The target is the bifunctional protein FolD from Dictyoglomus.

Target sequence: MGVILEGKPVAEKLEKEIKEKIQFYKSQGVIPTLCIVKVGKNAEAEAYAKSIEKFFSKIGINIERKNFNEEISLVDFKKIMKELEEDSAIHGVLILRPLPEELERGKAFQFLPTKKDVEGVTYENLGRLLVGEDSFHPCTPQAVLELLDFYQIPVEGKNVVVVGRSISVGKPLSLLLLNRNATITVCHSKTKNLVEFTKKAEILIVAIGKPYFVGKDMVGEGQVIIDVGTNVVDGKLVGDVNFEEVKDKVEYITPVPGGIGVITTRVLAMNLLKAVKKVEA

Starting minibinder sequence: SAAEAEKKLLYLLMGAVGKQLRKKRREYKRTGDEAIAAQIDRLEKIFLALADRLLEVAGDDDDISHEVIGALHQQMLYSMGYDNDFNPEAQ

Folding the sequences together gives this model.
């Protein structure tokens, strides 16, 4: 049975660091403040916003809510983003999805202030990530790095396979690992002979949003398996990896729940504190 | 404990209602049917009531709360218009 790489110890370490930084800023009269932007109605986005508000408020982060009618124009949305950029009381901005189709076509999320882009989704932040300059990293890719660092799993020179190529996870994660001198192979739906790549990986990272996709026939002995997926099957939270089939064939495996997914909220808070430093500098 | 059992039930129900919401939203987008819009409105109210109750029963540093927040966070990211990484039909 492989060693289970639980996310909770990682989250606890990060939360200790977060609380120390919040206490420091508060002693200087600075209250870290995240603005959550929502356009239109969506119950899942509202539940997320309420949940983040409860957790962040408990650790000393202030939440501001800006809710707009779905008929808001792109021009007015741009004006609001400019106002948020100029407001020194707001350190980070998070835009919740979905956005109305007209805003999506107008690429509204690219007007998010780069220095306050705490999810790291603007093209400028992604470009800085690519070249290895200081930037906000998307939270889920960064959570993978935090877990690997915590368990002292080296990536330099390793054969690392990333299955998935989304702009929010697979692409930025692959670049972050490449910047750490990993040998990266990015696999996706058009990859021929996928199993040949997954079986040869020293570290296999799966981020495709398909429950139980990676089974025992796709893995081998000595591997490190990082499951980034979060899916709901029969009312249970499960990963992209079939944990029960795979756990006895590999050296290390993250669980779902209790793996990467519990770290992301702390990475978001860390990104906010990074933004506080930039705004208050 | 009873609180732990309630949290697990709330999470299960939120998952089920969330799945129905996504299905009905796709149907509404395809059809424009106001009866489906009314169903969406009712399901959204139920989802929020379940989420509100989960927040009421959750304690500080509750692992179930962080799993739910993490799942919603990833759902929010995967619903972004530029997240089209893995072709579902290639399964």
């Amino acid at each position: 049975m492989g060693v289970i790489l639980e996310g909770k110890p990682v989250a606890e370490k990060l939360e200790k660091e977060i609380k120390e930084k919040i206490q420091f800023y508060k002693s200087q009269g600075v209250i870290p403040t995240l603005c959550i932007v929502k356009v239109g109605k969506n119950a899942e986005a509202e539940a997320y916003a309420k949940s983040i508000e409860k957790f962040f408020s408990k650790i000393g982060i202030n939440i501001e809510r800006k809710n707009f009618n779905e008929e808001i124009s792109l021009v007015d949305f741009k004006k609001i983003m400019k106002e948020l950029e100029e407001d020194s009381a707001i350190h980070g901005v998070l835009i919740l999805r979905p956005l109305p189709e007209e805003l999506e076509r107008g690429k509204a999320f690219q007007f998010l202030p780069t220095k306050k882009d705490v999810e790291g989704v603007t093209y400028e932040n992604l470009g800085r990530l690519l070249v290895g300059e200081d930037s906000f990293h998307p939270c889920t890719p960064q959570a993978v790095l935090e877990l690997l660092d915590f368990y002292q799993i080296p990536v330099e020179g390793k054969n690392v396979v990333v299955v998935g190529r989304s702009i929010s996870v697979g692409k930025p994660l692959s670049l972050l690992l490449l910047n750490r001198n990993a040998t990266i192979t990015v696999c996706h739906s058009k990859t021929k002979n996928l199993v040949e790549f997954t079986k040869k990986a020293e570290i296999l990272i799966v981020a495709i949003g398909k429950p139980y996709f990676v089974g025992k026939d796709m893995v081998g002995e000595g591997q490190v398996i990082i499951d980034v997926g979060t899916n709901v099957v029969d009312g249970k939270l499960v990963g992209d990896v079939n944990f029960e089939e795979v756990k006895d064939k590999v050296e290390y495996i993250t669980p779902v729940p209790g793996g990467i997914g519990v770290i992301t909220t702390r990475v978001l808070a860390m990104n906010l504190l990074k933004a506080v430093k930039k705004v208050e500098a | 404990s009873a609180a732990e059992a309630e949290k697990k039930l709330l999470y299960l129900l939120m998952g089920a209602v969330g799945k129905q919401l996504r299905k009905k939203r796709r149907e509404y987008k395809r059809t424009g049917d106001e009866a489906i819009a009314a169903q969406i409105d009712r399901l959204e109210k139920i989802f929020l009531a379940l989420a509100d109750r989960l927040l009421e029963v959750a304690g500080d540093d509750d692992d179930i709360s962080h799993e739910v927040i993490g799942a919603l966070h990833q759902q929010m990211l995967y619903s972004m218009g530029y997240d089209n990484d893995f072709n579902p039909e290639a399964q």

Every structure and binding effect described here is a computational prediction rather than a measurement.

The first step, N87Q, leaves predicted binding on par with the starting design, which serves as the baseline. Binder N87 sits in a loop and has no steady partner. The longer glutamine only grazes target K210, while binder H73 loses its contact with target C139. The mutation is not kept.

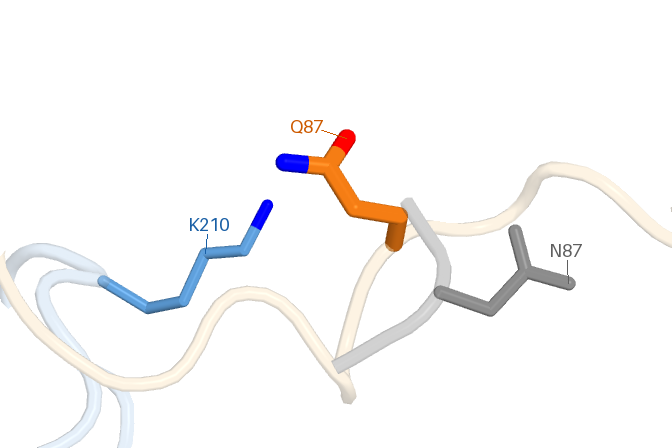
N87Q near target K210, with the old side chain in gray, the new one in orange and the target in blue. These views use one predicted model apiece and draw its polar contacts as dashes; the discussion ignores those that don't recur across predictions.

Following Q91R, the binder is expected to hold the target about as tightly as the baseline. Neither side chain makes lasting contact from the binder's C-terminus, so the added charge finds no partner. Elsewhere, binder D85 slips off target R165. Q91 stays.

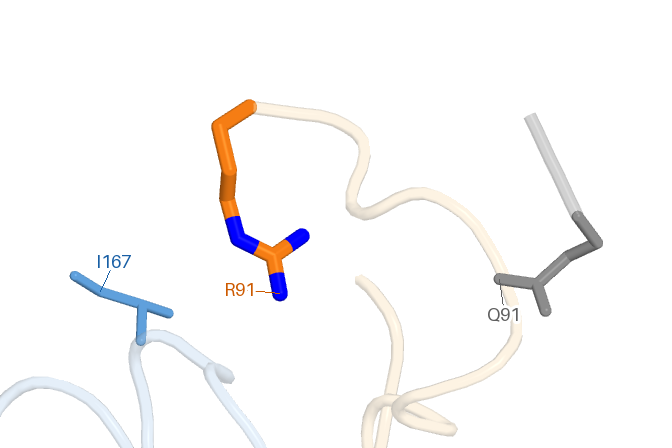
Q91R, shown with target I167.

Once D63Q is introduced, the predicted interaction strengthens. In the binder's third helix, D63 forms a salt bridge with target K8. Glutamine gives this up and rests against target V262, which binder H66 now also touches. A neutral, longer side chain plausibly suits the hydrophobic valine, and it thins out the negative charge of binder residues 60 to 63. A salt bridge is evidently not always worth preserving. D63Q joins the baseline.

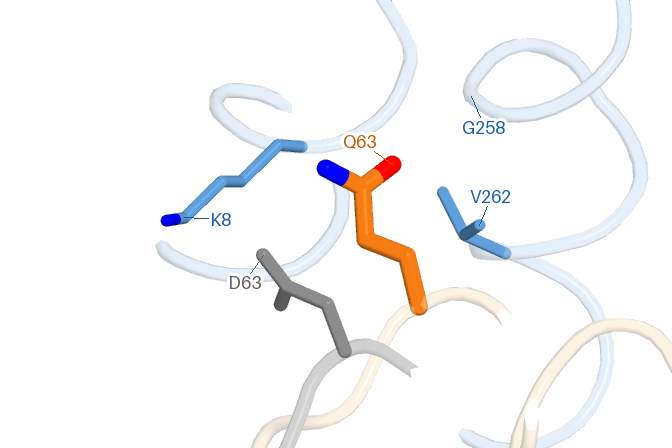
D63Q with target K8, G258 and V262.

With D60A, modelled affinity is level with the baseline. Binder D60, in the loop before the third helix, lies against target K58 and pairs with its charge. Alanine touches target K54 and F55 instead. The new nonpolar contacts may offset the lost ion pair, or that pair may contribute little. D60 is retained.

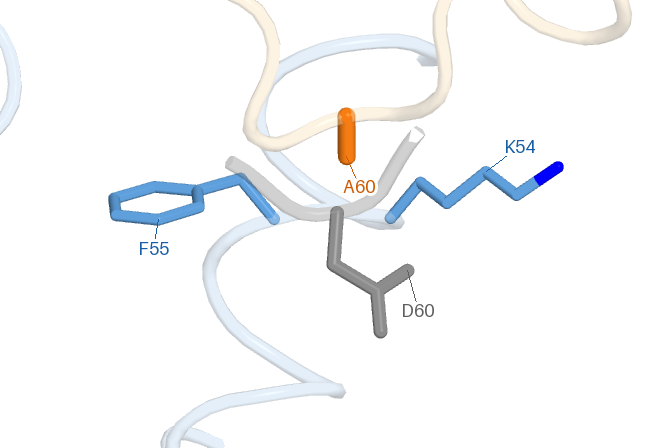
D60A with target K54 and F55.

Following M76Q, the binder is predicted to bind more tightly. In the third helix, binder M76 lies against target E44, A45 and Y48, and its backbone hydrogen-bonds to that of target R97. Glutamine keeps E44 and A45, leaves Y48 and makes a hydrogen bond of its own to the R97 backbone. An amide of similar length may suit this partly polar site better than methionine.

The pose also shifts: binder K8 and Y11 reach target G235, the backbone of binder G59 bonds to target K54, and binder D60 parts from target K58. The gain may therefore not be purely local. M76Q is carried forward.

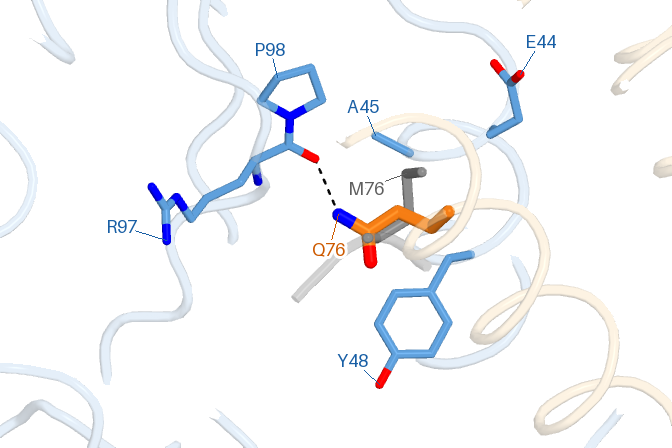
M76Q with target E44, A45, Y48, R97 and P98.

Once H73F is introduced, the computed interaction grows stronger. In the current baseline, binder H73, a helical turn from Q76, touches only target Y48. Phenylalanine keeps that contact and adds target E44, A45 and L96. The larger, nonpolar ring probably fills the space among them more completely, without burying polar atoms that need partners. The pose moves again, with binder Q63 lying against target V262 and hydrogen-bonding to target R266, while binder D62 loses its salt bridge to that arginine. The baseline becomes D63Q+M76Q+H73F.

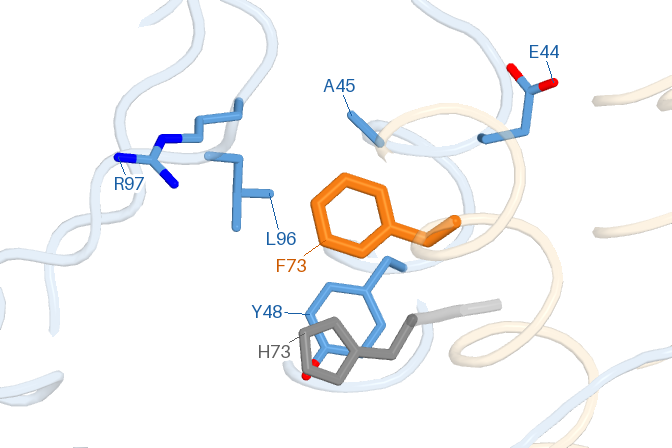
H73F with target E44, A45, Y48, L96 and R97.

The L12P variant is predicted to match the baseline. From the binder's first helix, L12 touches target D234 and G235, whereas proline reaches only G235. Proline usually strains a helix, and the contacts do not explain why it is tolerated here. It is not adopted.

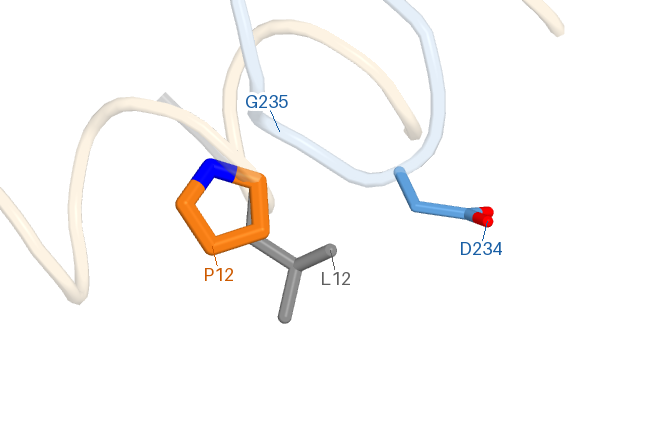
L12P with target D234 and G235.

Following M80L, the binder is expected to bind as tightly as before. At the end of the third helix, methionine and leucine both rest on target P98. Either hydrophobic side chain seems adequate to cover the proline ring, and M80 remains.

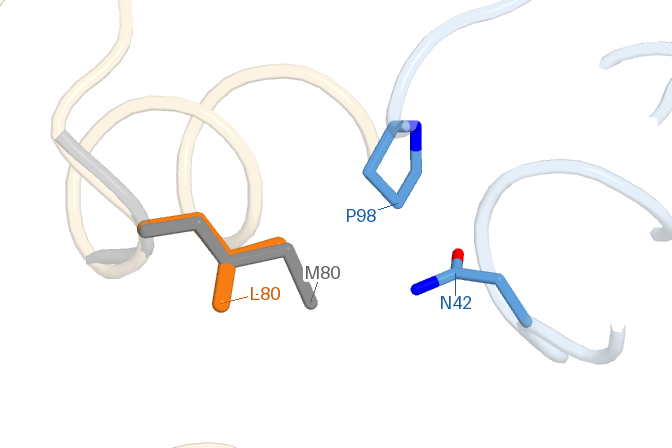
M80L with target N42 and P98.

Once A71Q is introduced, the modelled strength of the interaction is about the same. Binder A71, in the third helix, touches target T230. Glutamine hydrogen-bonds to the T230 backbone and extends to target N231 and V232, but binder Q75 loses its bond to the V232 backbone. Trading one hydrogen bond for another may explain the even result. A71 stays.

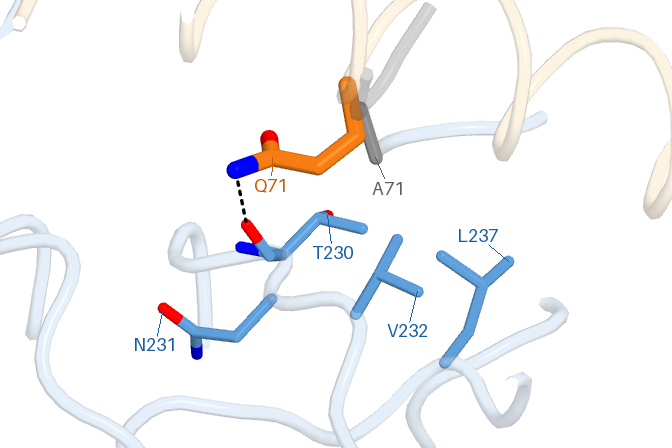
A71Q with target T230, N231, V232 and L237.

D60E gives predicted binding comparable to the baseline. Both acids lie against target K58 and hydrogen-bond to it through their own backbone, which does not require a particular side-chain length. Together with the alanine result, this suggests that binder position 60 is permissive. The mutation is set aside.

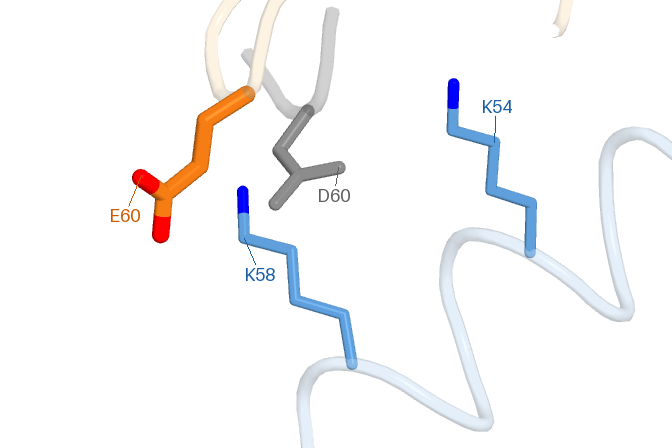
D60E with target K54 and K58.

Following N87T, computed affinity is essentially unchanged. The binder's asparagine now brushes target G209, and threonine just reaches target K210. As with glutamine, the side chain seems too peripheral to matter, so N87 is kept.

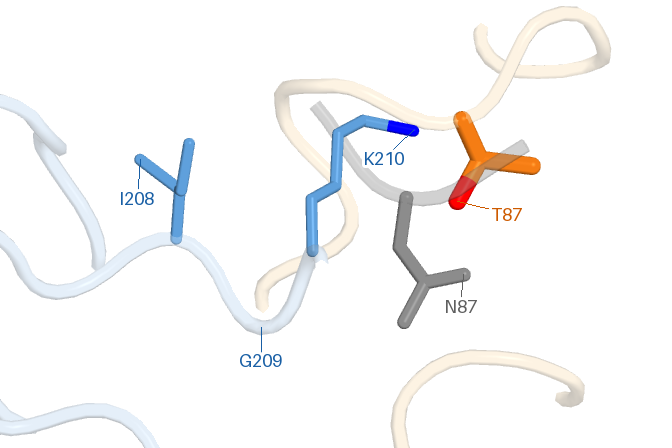
N87T with target I208, G209 and K210.

Once L72I is introduced, the interaction is predicted to persist at similar strength. Both isomers contact target V232 from the binder's third helix. Moving the branch point preserves size and hydrophobicity and brings no new partner. The baseline keeps leucine.

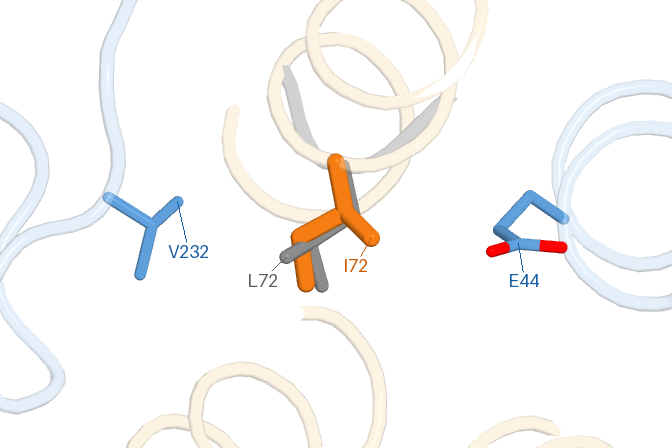
L72I with target E44 and V232.

With A71M, the binder is modelled as roughly equal to the baseline. Methionine retains target T230 and adds N231 and L237. Meanwhile, binder Q63 loses its hydrogen bond to target R266, and binder Y11 and L12 give up contacts with target G235 and D234. Position 71 appears to have room for a long side chain, polar or nonpolar, but gains and losses may cancel. Alanine is again retained.

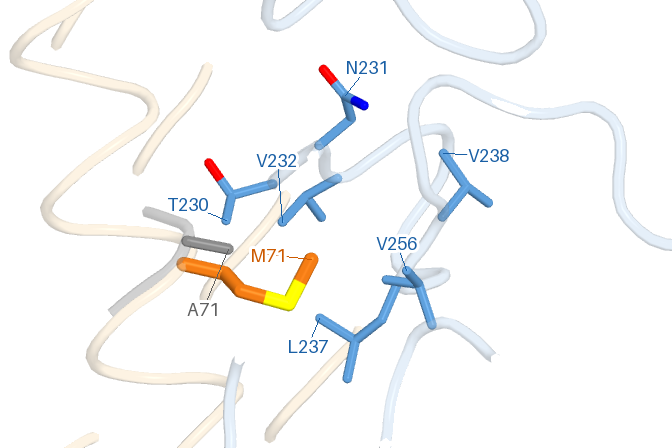
A71M with target T230, N231, V232, L237, V238 and V256.

Following L48F, the binder is expected to bind about as well as the baseline. In the binder's second helix, L48 lies on target A43, E46 and A47. Phenylalanine exchanges A43 for K50, apparently moving the contact along the target helix without improving the fit. The mutation is dropped.

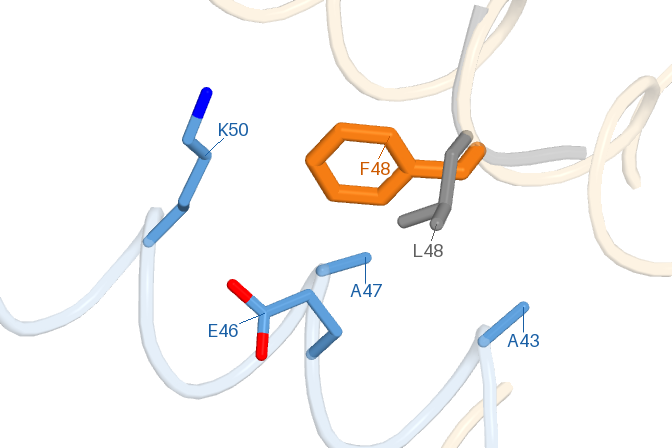
L48F with target A43, E46, A47 and K50.

Once E67M is introduced, the computed interaction is neither clearly stronger nor weaker. Binder E67, in the third helix, contacts target L237, P257 and G261 and hydrogen-bonds to the backbone of target G258. Methionine keeps the packing and adds target V262, but forfeits the bond. Extra hydrophobic contact plausibly compensates for the polar loss. E67 stays.

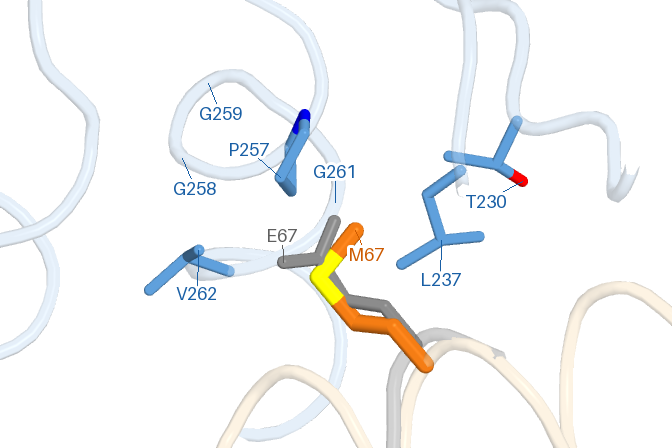
E67M with target T230, L237, P257, G258, G259, G261 and V262.

The best design overall is D63Q+M76Q+H73F. It is predicted to bind far better than the starting design, and its interface is modelled with confidence.

Final sequence: SAAEAEKKLLYLLMGAVGKQLRKKRREYKRTGDEAIAAQIDRLEKIFLALADRLLEVAGDDDQISHEVIGALFQQQLYSMGYDNDFNPEAQ

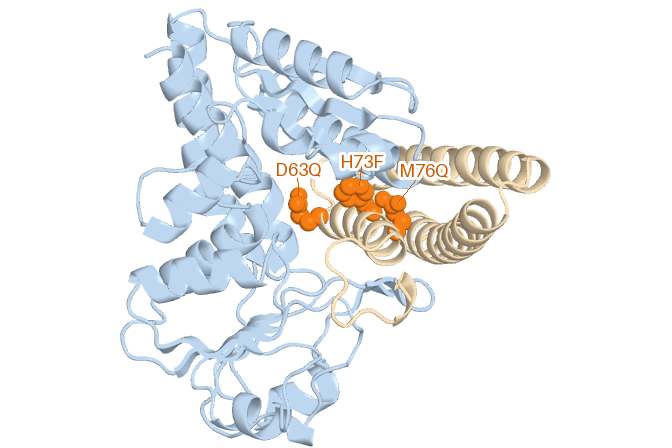
The final complex, with the target in pale blue, the binder in pale orange and the side chains that differ from the start as orange spheres.

The predictions favor a binder whose third helix carries the interface, with side chains matched to the local polarity of the target. Position 73 does better with a nonpolar aromatic ring against target A45, Y48 and L96. Position 76 prefers a polar amide, which in the final model hydrogen-bonds to target N42 rather than the R97 backbone. Position 63 prefers neutral glutamine beside target V262 and R266. Hydrophobic residues at binder positions 72 and 80 cover target V232 and P98, and a long side chain at 67 lies along target L237 and P257.

Other modelled contacts are never tested by mutation. Binder F86 nestles among target V163, H188, I208 and F213, and binder Y82 hydrogen-bonds to target E104. Binder R25, K29, D52 and D85 form salt bridges with target E44, E101, K50 and R165, respectively.

The predictions argue against returning to aspartate at binder position 63, histidine at 73 or methionine at 76. They give no reward for added bulk at 48 or 71, or for the changes tried at 12, 60, 87 and 91. On this target, a new contact alone is a poor guide to predicted affinity, and it should be weighed against what the rest of the binder gives up.